The target is an arrestin-like N-terminal domain-containing protein from Planctomycetia, and the sequence used here may be just one domain of it. The binder is a minibinder of 73 residues.

Target sequence: MQFDPLISIRLDLADREYQSGDILECEYQIDAVESEEMHAVEAAVLWYTSGKGDEDQGIHYYQRETRKSRHLDQPDLRVLTHFTTTLPNSPFSYEGTNLKIQWCVRVRILIQRDGPNLREYIHDQGFQLHRLPLLQS

Starting binder sequence: MDEELIKKLNLLIEYAKKKGFDVYPKLETGKIKYLIIQDKDGEQYIYEDDNKIYDNDKKEVDIDELIKKIENA

Here is the predicted structure of the unmutated complex.
């Protein structure tokens, strides 16, 4: 029996509370899948709206690695990968009654196992983006 | 959605864009589903499909006063 892939995402701040302009550092890796099964891996830092109705999103940071050839020296897409990005000034996280604005790091993989079809797996690690504190009054 | 409200939200979008603010509208046929505006000072205003605008502290903001504020910014 094959297991579903395990996507692990770690952010540098343990409380996952960021302010605009902060550098977010992220590490991710994929387990429970053979290197030869990996077709692509994508990582993104994005915000999305949630509530009743359709979601929408904005992508702040994006990277992708794909299997370039069938040669034996193809890089292993599962390895621990590190990236950084400077978080933007807008939009801030928001927890409203009818609208939520939520930030996450999203890792998406495409794998091929027993057959020709590609399978997609996604994991999100949420974080908060806040305004820099202003001087009070 | 009230036709007068739609006109006011469209004014907010237009004025905010002219002032170079960050503007994130979500439009559906016949209505504005949400609107997020952030001014140059980092003040964020949200319309969340309930005929009201909030600041980032979830305090209600008068839409006519916000229109005037952005127009004069």
């Amino acid at each position: 029996m094959q297991f579903d892939p395990l996507i692990s995402i770690r952010l540098d701040l343990a409380d996952r509370e960021y302010q605009s302009g902060d550098i977010l550092e992220c590490e991710y890796q994929i387990d429970a899948v053979e290197s030869e099964e990996m077709h692509a891996v994508e990582a993104a830092v994005l915000w999305y709206t949630s509530g009743k109705g359709d979601e929408d999103q904005g992508i702040h940071y994006y990277q992708r690695e794909t299997r370039k050839s069938r040669h034996l020296d193809q890089p292993d897409l599962r390895v621990l990968t590190h990236f950084t990005t400077t978080l933007p000034n807008s939009p801030f996280s928001y927890e409203g009654t009818n609208l939520k604005i939520q930030w996450c790091v999203r890792v998406r993989i495409l794998i091929q196992r027993d057959g020709p079809n590609l399978r997609e797996y996604i994991h999100d690690q949420g974080f908060q983006l806040h305004r820099l504190p202003l001087l009070q009054s | 959605m009230d036709e007068e409200l739609i006109k006011k939200l469209n004014l907010l979008i237009e004025y905010a864009k002219k002032k170079g603010f960050d503007v994130y509208p979500k439009l559906e046929t016949g209505k504005i589903k949400y609107l997020i505006i952030q001014d140059k000072d980092g003040e964020q205003y949200i319309y969340e499909d309930d005929n009201k605008i909030y600041d980032n502290d979830k305090k209600e903001v008068d839409i006519d006063e916000l229109i005037k504020k952005i127009e004069n910014a």

The site on the target combines strand residues (Trp47, Thr49, Asp56, Leu99 and Ile101) with loop residues (Lys52, the stretch from Asn89 to Asn98, and Arg131). Each step makes one or more replacements in the running best, which at first is the starting binder. All structures and binding outcomes here are computed predictions, not measurements.

Imagine a binder that differs from the running best only by aspartate in place of Glu48, a loop residue that hydrogen bonds to the target's Tyr94 and to its backbone from Thr97 to Leu99. How would its affinity compare? It is predicted to be lower, so the starting binder stays. The variant cannot be placed on the target with confidence. Aspartate keeps the charge but is one carbon shorter, and probably cannot reach those backbone groups.

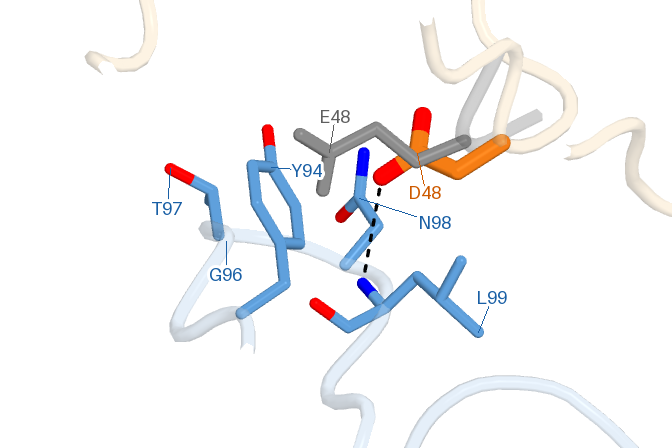
Aspartate in place of Glu48 near the target's Tyr94 and Gly96 to Leu99, with the old side chain gray, the new one orange and target residues blue. Dashes in these pictures mark polar contacts in a single prediction; some don't hold up in repeat predictions, and the text doesn't count them.

Does proline in place of Lys33, which hydrogen bonds from the binder's second strand to the backbone of the target's Lys52, give the target a stronger partner? No, the prediction is a weaker one, with no reliable binding arrangement. Proline lacks a backbone NH and restricts the chain's angles, so it may distort the strand.

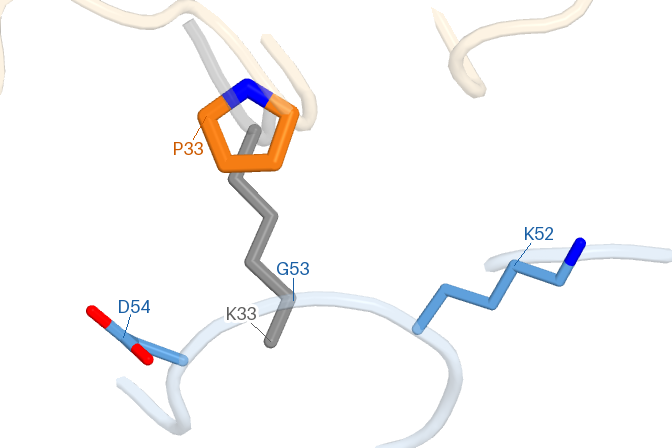
Proline in place of Lys33, with the target's Lys52, Gly53 and Asp54.

Tyr24, on the binder's first strand, rests against the target's Trp47 and Pro91 and hydrogen bonds to its Ser90. Is binding gained or reduced with aspartate in its place? Predicted binding is reduced, and the binder's position becomes uncertain. A small, charged side chain is probably a poor substitute for a ring against these nonpolar surfaces.

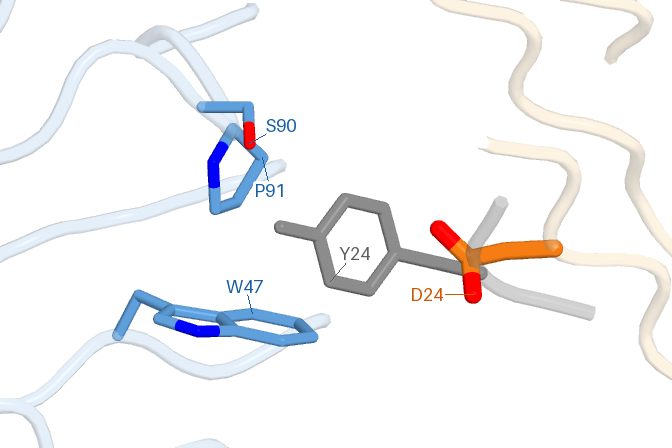
Aspartate in place of Tyr24, with the target's Trp47, Ser90 and Pro91.

Would you keep or drop lysine in place of Glu28, a first-strand residue with no steady hold on the target? Keep it: predicted binding improves, and this becomes the running best. Lys28 lies against the target's Asp54 and forms a salt bridge with it, while the binder's Lys33 loses its hydrogen bond. Reversing the charge beside an acidic residue plausibly turns repulsion into attraction.

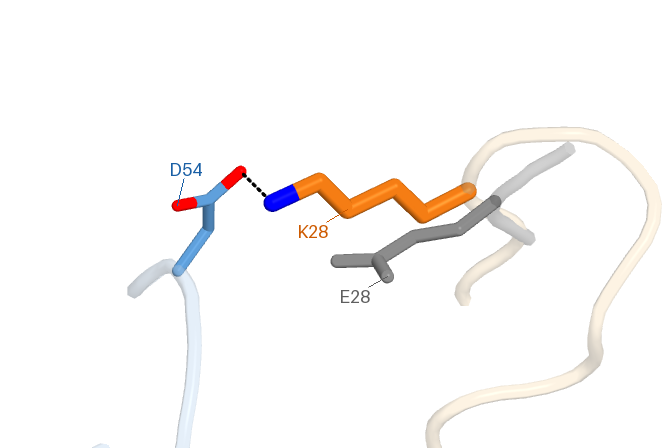
Lysine in place of Glu28, with the target's Asp54.

Is methionine in place of Lys26, a first-strand residue that only grazes the target's Asp56, bad news for binding? Yes, according to the prediction, so Lys26 stays. Met26 does press against Asp56, and the binder's Tyr34 gains a hydrogen bond to the target's Thr49. Those contacts do not explain the decline, but losing a positive charge near the target's acidic Asp54, Glu55 and Asp56 might.

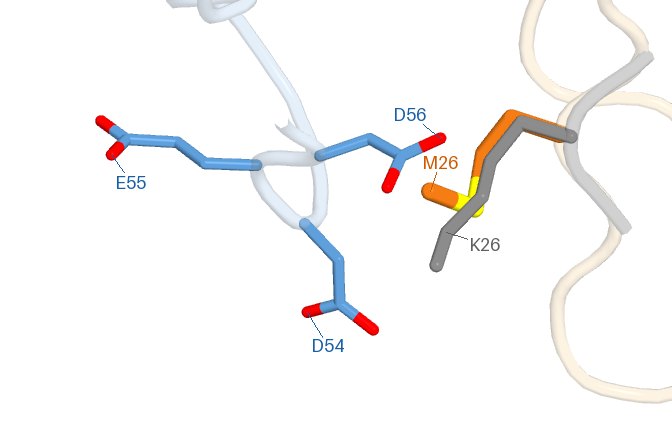
Methionine in place of Lys26, with the target's Asp54, Glu55 and Asp56.

Suppose glutamine stands in place of Glu43, which lies along the target's Arg131 from the binder's third strand and forms a salt bridge with it. How would affinity compare? The computed affinity is lower. Gln43 hardly meets Arg131, and the binder's Asn56 loses a hydrogen bond to the backbone of the target's Ser93. Glutamine has nearly the same shape as glutamate, so the missing charge is the likely cause.

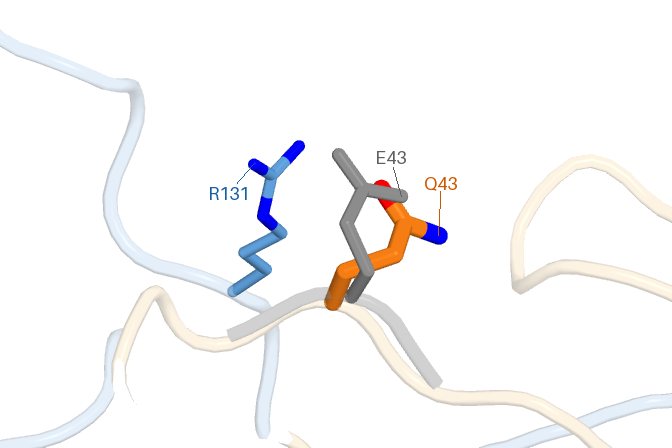
Glutamine in place of Glu43, with the target's Arg131.

Does glutamine in place of Tyr24, the ring that meets the target's Trp47, Ser90 and Pro91, make a stronger partner? No, it is expected to make a weaker one, and no dependable complex emerges. Glutamine is neutral and can hydrogen bond, yet it falls short as aspartate does, which suggests that the ring itself matters.

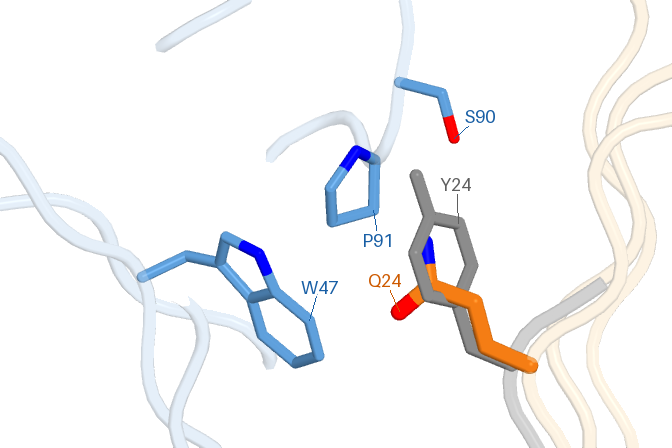
Glutamine in place of Tyr24, with the target's Trp47, Ser90 and Pro91.

Is binding gained or reduced with valine in place of Ile46, which leans on the target's Tyr94 from the third strand? It is reduced in the prediction. Val46 still touches Tyr94, but the binder's Lys58 no longer rests on that ring, and its Asn56 loses the bond to the target's Ser93. Isoleucine's extra carbon may help seat this whole region.

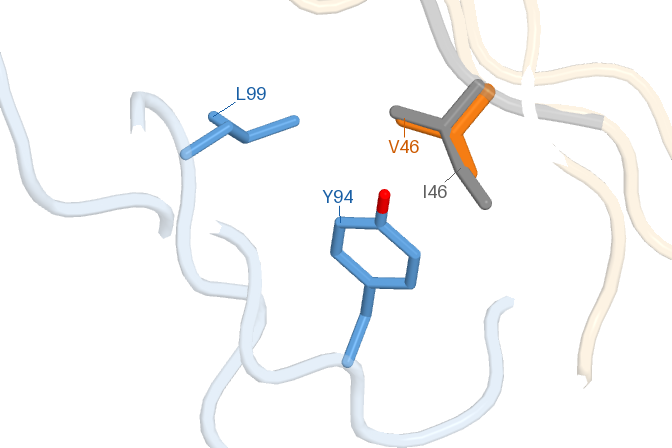
Valine in place of Ile46, with the target's Tyr94 and Leu99.

Would you keep or drop asparagine in place of Glu48, with its hydrogen bonds into the target's loop between Tyr94 and Leu99? Drop it, because modelled binding suffers. Asn48 merely brushes the target's Asn98 and Leu99, and the hydrogen bonds are gone. Asparagine and aspartate are both shorter than glutamate, so reach appears important here.

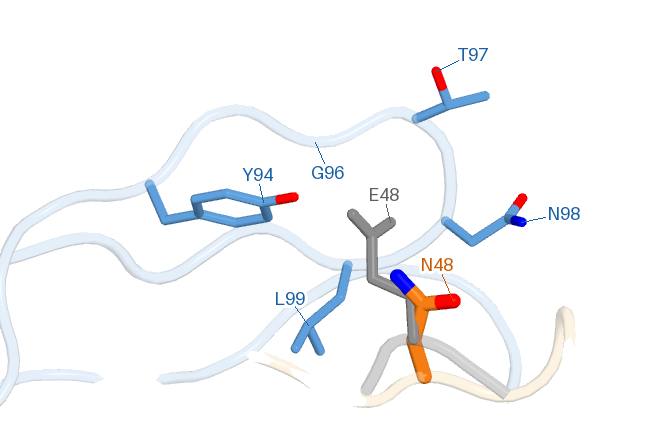
Asparagine in place of Glu48, with the target's Tyr94 and Gly96 to Leu99.

Gly42, on the third strand, makes only glancing contact with the target's Phe92 and Arg131. Is leucine in its place bad news? Yes, predicted binding is far worse, and the variant finds no convincing position. There may be no room for a side chain, or the binder may need a backbone shape that glycine adopts most easily.

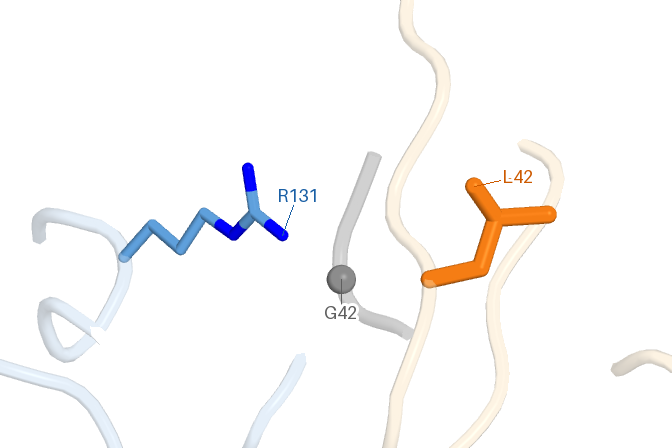
Leucine in place of Gly42, laid onto the earlier design's pose, with the target's Arg131.

Picture glycine in place of Asp49, a binder loop residue that lightly touches the target's Asn98. How would affinity compare? It is predicted to be higher, making this the running best. Gly49 has no lasting target contact. Elsewhere, the binder's Tyr34 gains a hydrogen bond to the target's Thr49, while its Lys28 stops resting on Asp54 and its Glu48 loses a backbone bond to Asn98. These shifts do not clearly explain the gain; perhaps glycine eases the turn beside Glu48.

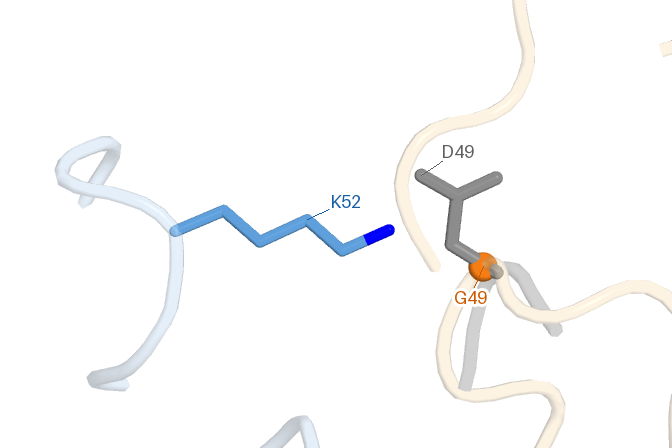
Glycine in place of Asp49, with the target's Lys52.

The binder's Tyr34, on the second strand, contacts the target's Thr49 and Leu99. In the binder's loops, Gly49 has no steady partner and Tyr54 skims the target's Tyr94. Do asparagine in place of Tyr34, isoleucine in place of Gly49 and phenylalanine in place of Tyr54 together make a stronger partner? No, the prediction is a far weaker one, whose placement is unresolved. Losing the Tyr34 ring or stiffening the turn could be responsible, but the replacements cannot be judged separately.

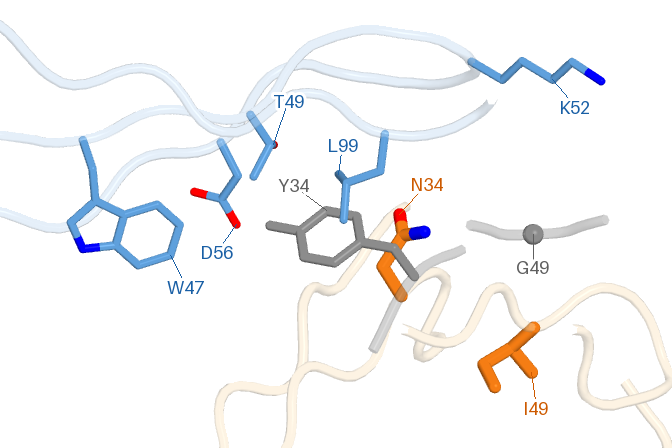
Asparagine in place of Tyr34 and isoleucine in place of Gly49, with the target's Trp47, Thr49, Lys52, Asp56 and Leu99.

On the second strand, Lys33 now grazes the target's Asp54, while Gln38 lies against the target's Ser90 and Phe92 and bonds to its Asn89 backbone. The binder's loop residue Lys58 rests on the target's Tyr94 and bonds to its Glu95 backbone. Is binding gained or reduced with isoleucine in place of Lys33, valine in place of Gln38 and asparagine in place of Lys58? Predicted binding is gained by a wide margin, and all three enter the running best.

Ile33 just brushes the target's Lys52, and Val38 stays against Ser90 and Phe92 without the Asn89 bond. Asn58 keeps the Glu95 bond and adds one to Tyr94. The binder's Lys26 gains a salt bridge to the target's Asp56, although Tyr34 loses its Thr49 bond and the binder's Asp41 loses a backbone bond to the target's Arg131. Isoleucine and valine suit strands, and valine suits a nonpolar neighbor like Phe92, but no single replacement can be credited.

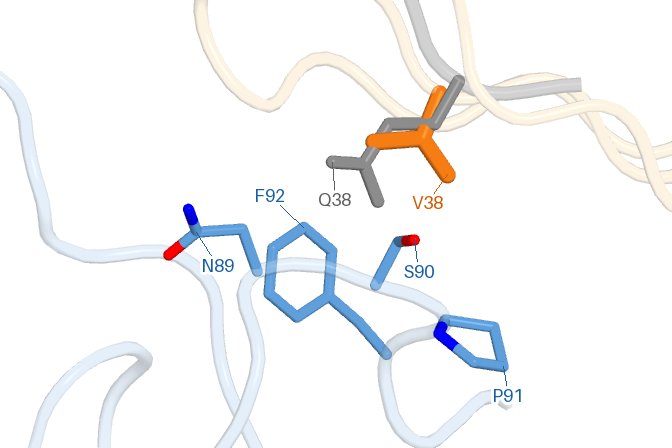
Valine in place of Gln38, with the target's Asn89, Ser90, Pro91 and Phe92.

Would you keep or drop serine in place of Asp22, which touches and hydrogen bonds to the target's Ser90 from the first strand? Either would do, since predicted binding hardly shifts, and the running best retains Asp22. Ser22 preserves the hydrogen bond, suggesting that the charge is dispensable.

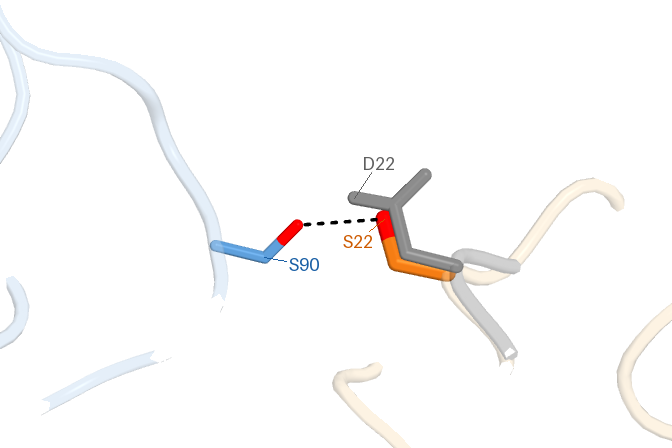
Serine in place of Asp22, with the target's Ser90.

Is asparagine in place of Phe21, a loop residue without steady target contact, bad news? The prediction makes it neither good nor bad, and Phe21 stays. Asn21 also sits clear of the target, which probably explains the indifference.

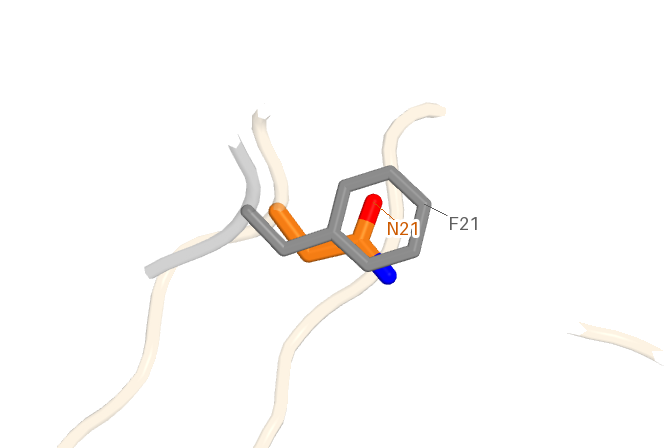
Asparagine in place of Phe21, with no target residue close enough to draw.

Imagine glutamate in place of Gln44, a third-strand residue that lies against the target's Phe92 and hydrogen bonds to its backbone. How would affinity compare? The expected affinity is far lower, with no trustworthy bound structure. Glutamine's amide can donate a hydrogen bond to a backbone carbonyl and charged glutamate cannot, so the replacement may strand a charge in a snug spot.

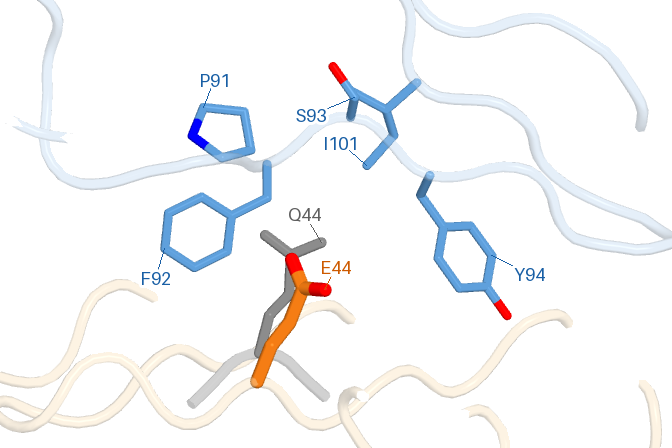
Glutamate in place of Gln44, with the target's Pro91 to Tyr94 and Ile101.

Does methionine in place of Ala73, which ends the binder chain and has no regular target contact, make a stronger partner? No, it is predicted to make a roughly equivalent one, so Ala73 remains. Met73 likewise stays off the target and presumably has little to contribute.

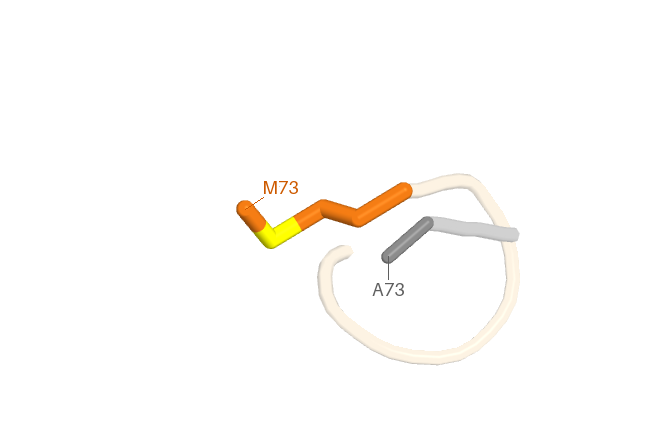
Methionine in place of Ala73, with no target residue close enough to draw.

The binder's Lys26 and Glu43 form salt bridges with the target's Asp56 and Arg131 respectively, and its Asn58 hydrogen bonds to the target's Tyr94 and Glu95. Is binding gained or reduced with methionine in place of Lys26, lysine in place of Glu43 and tryptophan in place of Asn58? Computed binding is greatly reduced, and the variant is set aside.

Both salt bridges vanish, with Met26 lying against the target's Asp54 and Asp56 and Lys43 scarcely reaching Arg131. Trp58 keeps the Glu95 bond but rests on Tyr94 instead of bonding to it. The binder's Ile36 gains contact with the target's Leu99, while its Tyr34 loses a bond to Asp56. The lost charge pairs are plausible causes, consistent with earlier steps, though tryptophan's share is unknown.

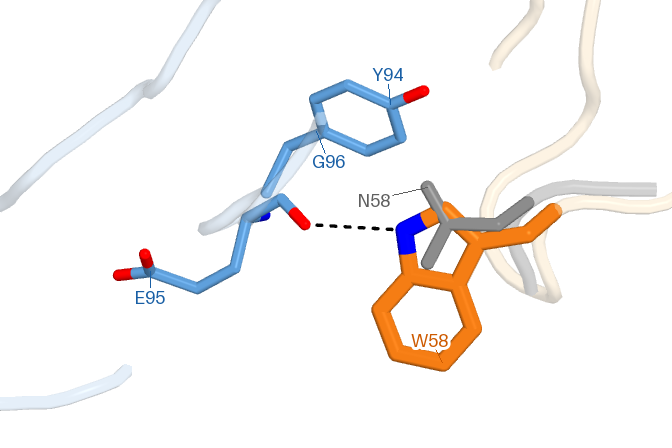
Tryptophan in place of Asn58, with the target's Tyr94, Glu95 and Gly96.

The best design overall carries Lys28, Ile33, Val38, Gly49 and Asn58. It is predicted to bind far better than the starting binder, and its interface is modelled with confidence.

Final binder sequence: MDEELIKKLNLLIEYAKKKGFDVYPKLKTGKIIYLIIVDKDGEQYIYEGDNKIYDNDNKEVDIDELIKKIENA

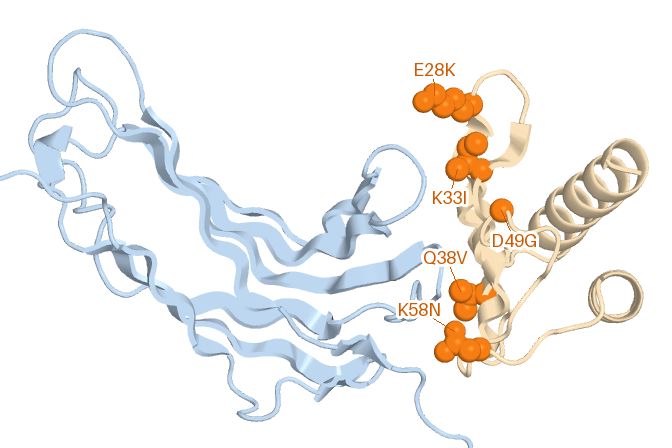
The whole final complex, with the target pale blue, the binder pale orange and the side chains that differ from the start as orange spheres.

The predictions favor a binder that meets the target's loop from Ser90 to Leu99 with well-fitted polar groups. The binder's Glu48 supplies the reach to bond with the backbone of Thr97 to Leu99, and its Gln44 offers a neutral amide to the backbone of Phe92. Its Asn56 and Asn58 bond to the same loop, and at binder position 22 either aspartate or serine serves the target's Ser90.

For the nonpolar surfaces, the favored binder places the ring of Tyr24 on the target's Trp47 and Pro91, and Ile46 on its Tyr94. The best design also sets Tyr34 on the target's Thr49 and Leu99, Ile36 on its Ile101 and Val38 on its Phe92, though these are not tested singly. Charges do best when complementary, with Glu43 facing the target's Arg131, and Lys26 and Lys28 near its acidic Asp54 to Asp56, even though Lys28 is not among the final steady contacts.

Glycine is favored at binder positions 42 and 49, while the replacements tried at 21 and 73 make little difference. The predictions advise against shorter side chains at 46 and 48, losing the ring at 24, proline at 33, bulk at 42, a negative charge at 44, and removing the charges at 26 and 43.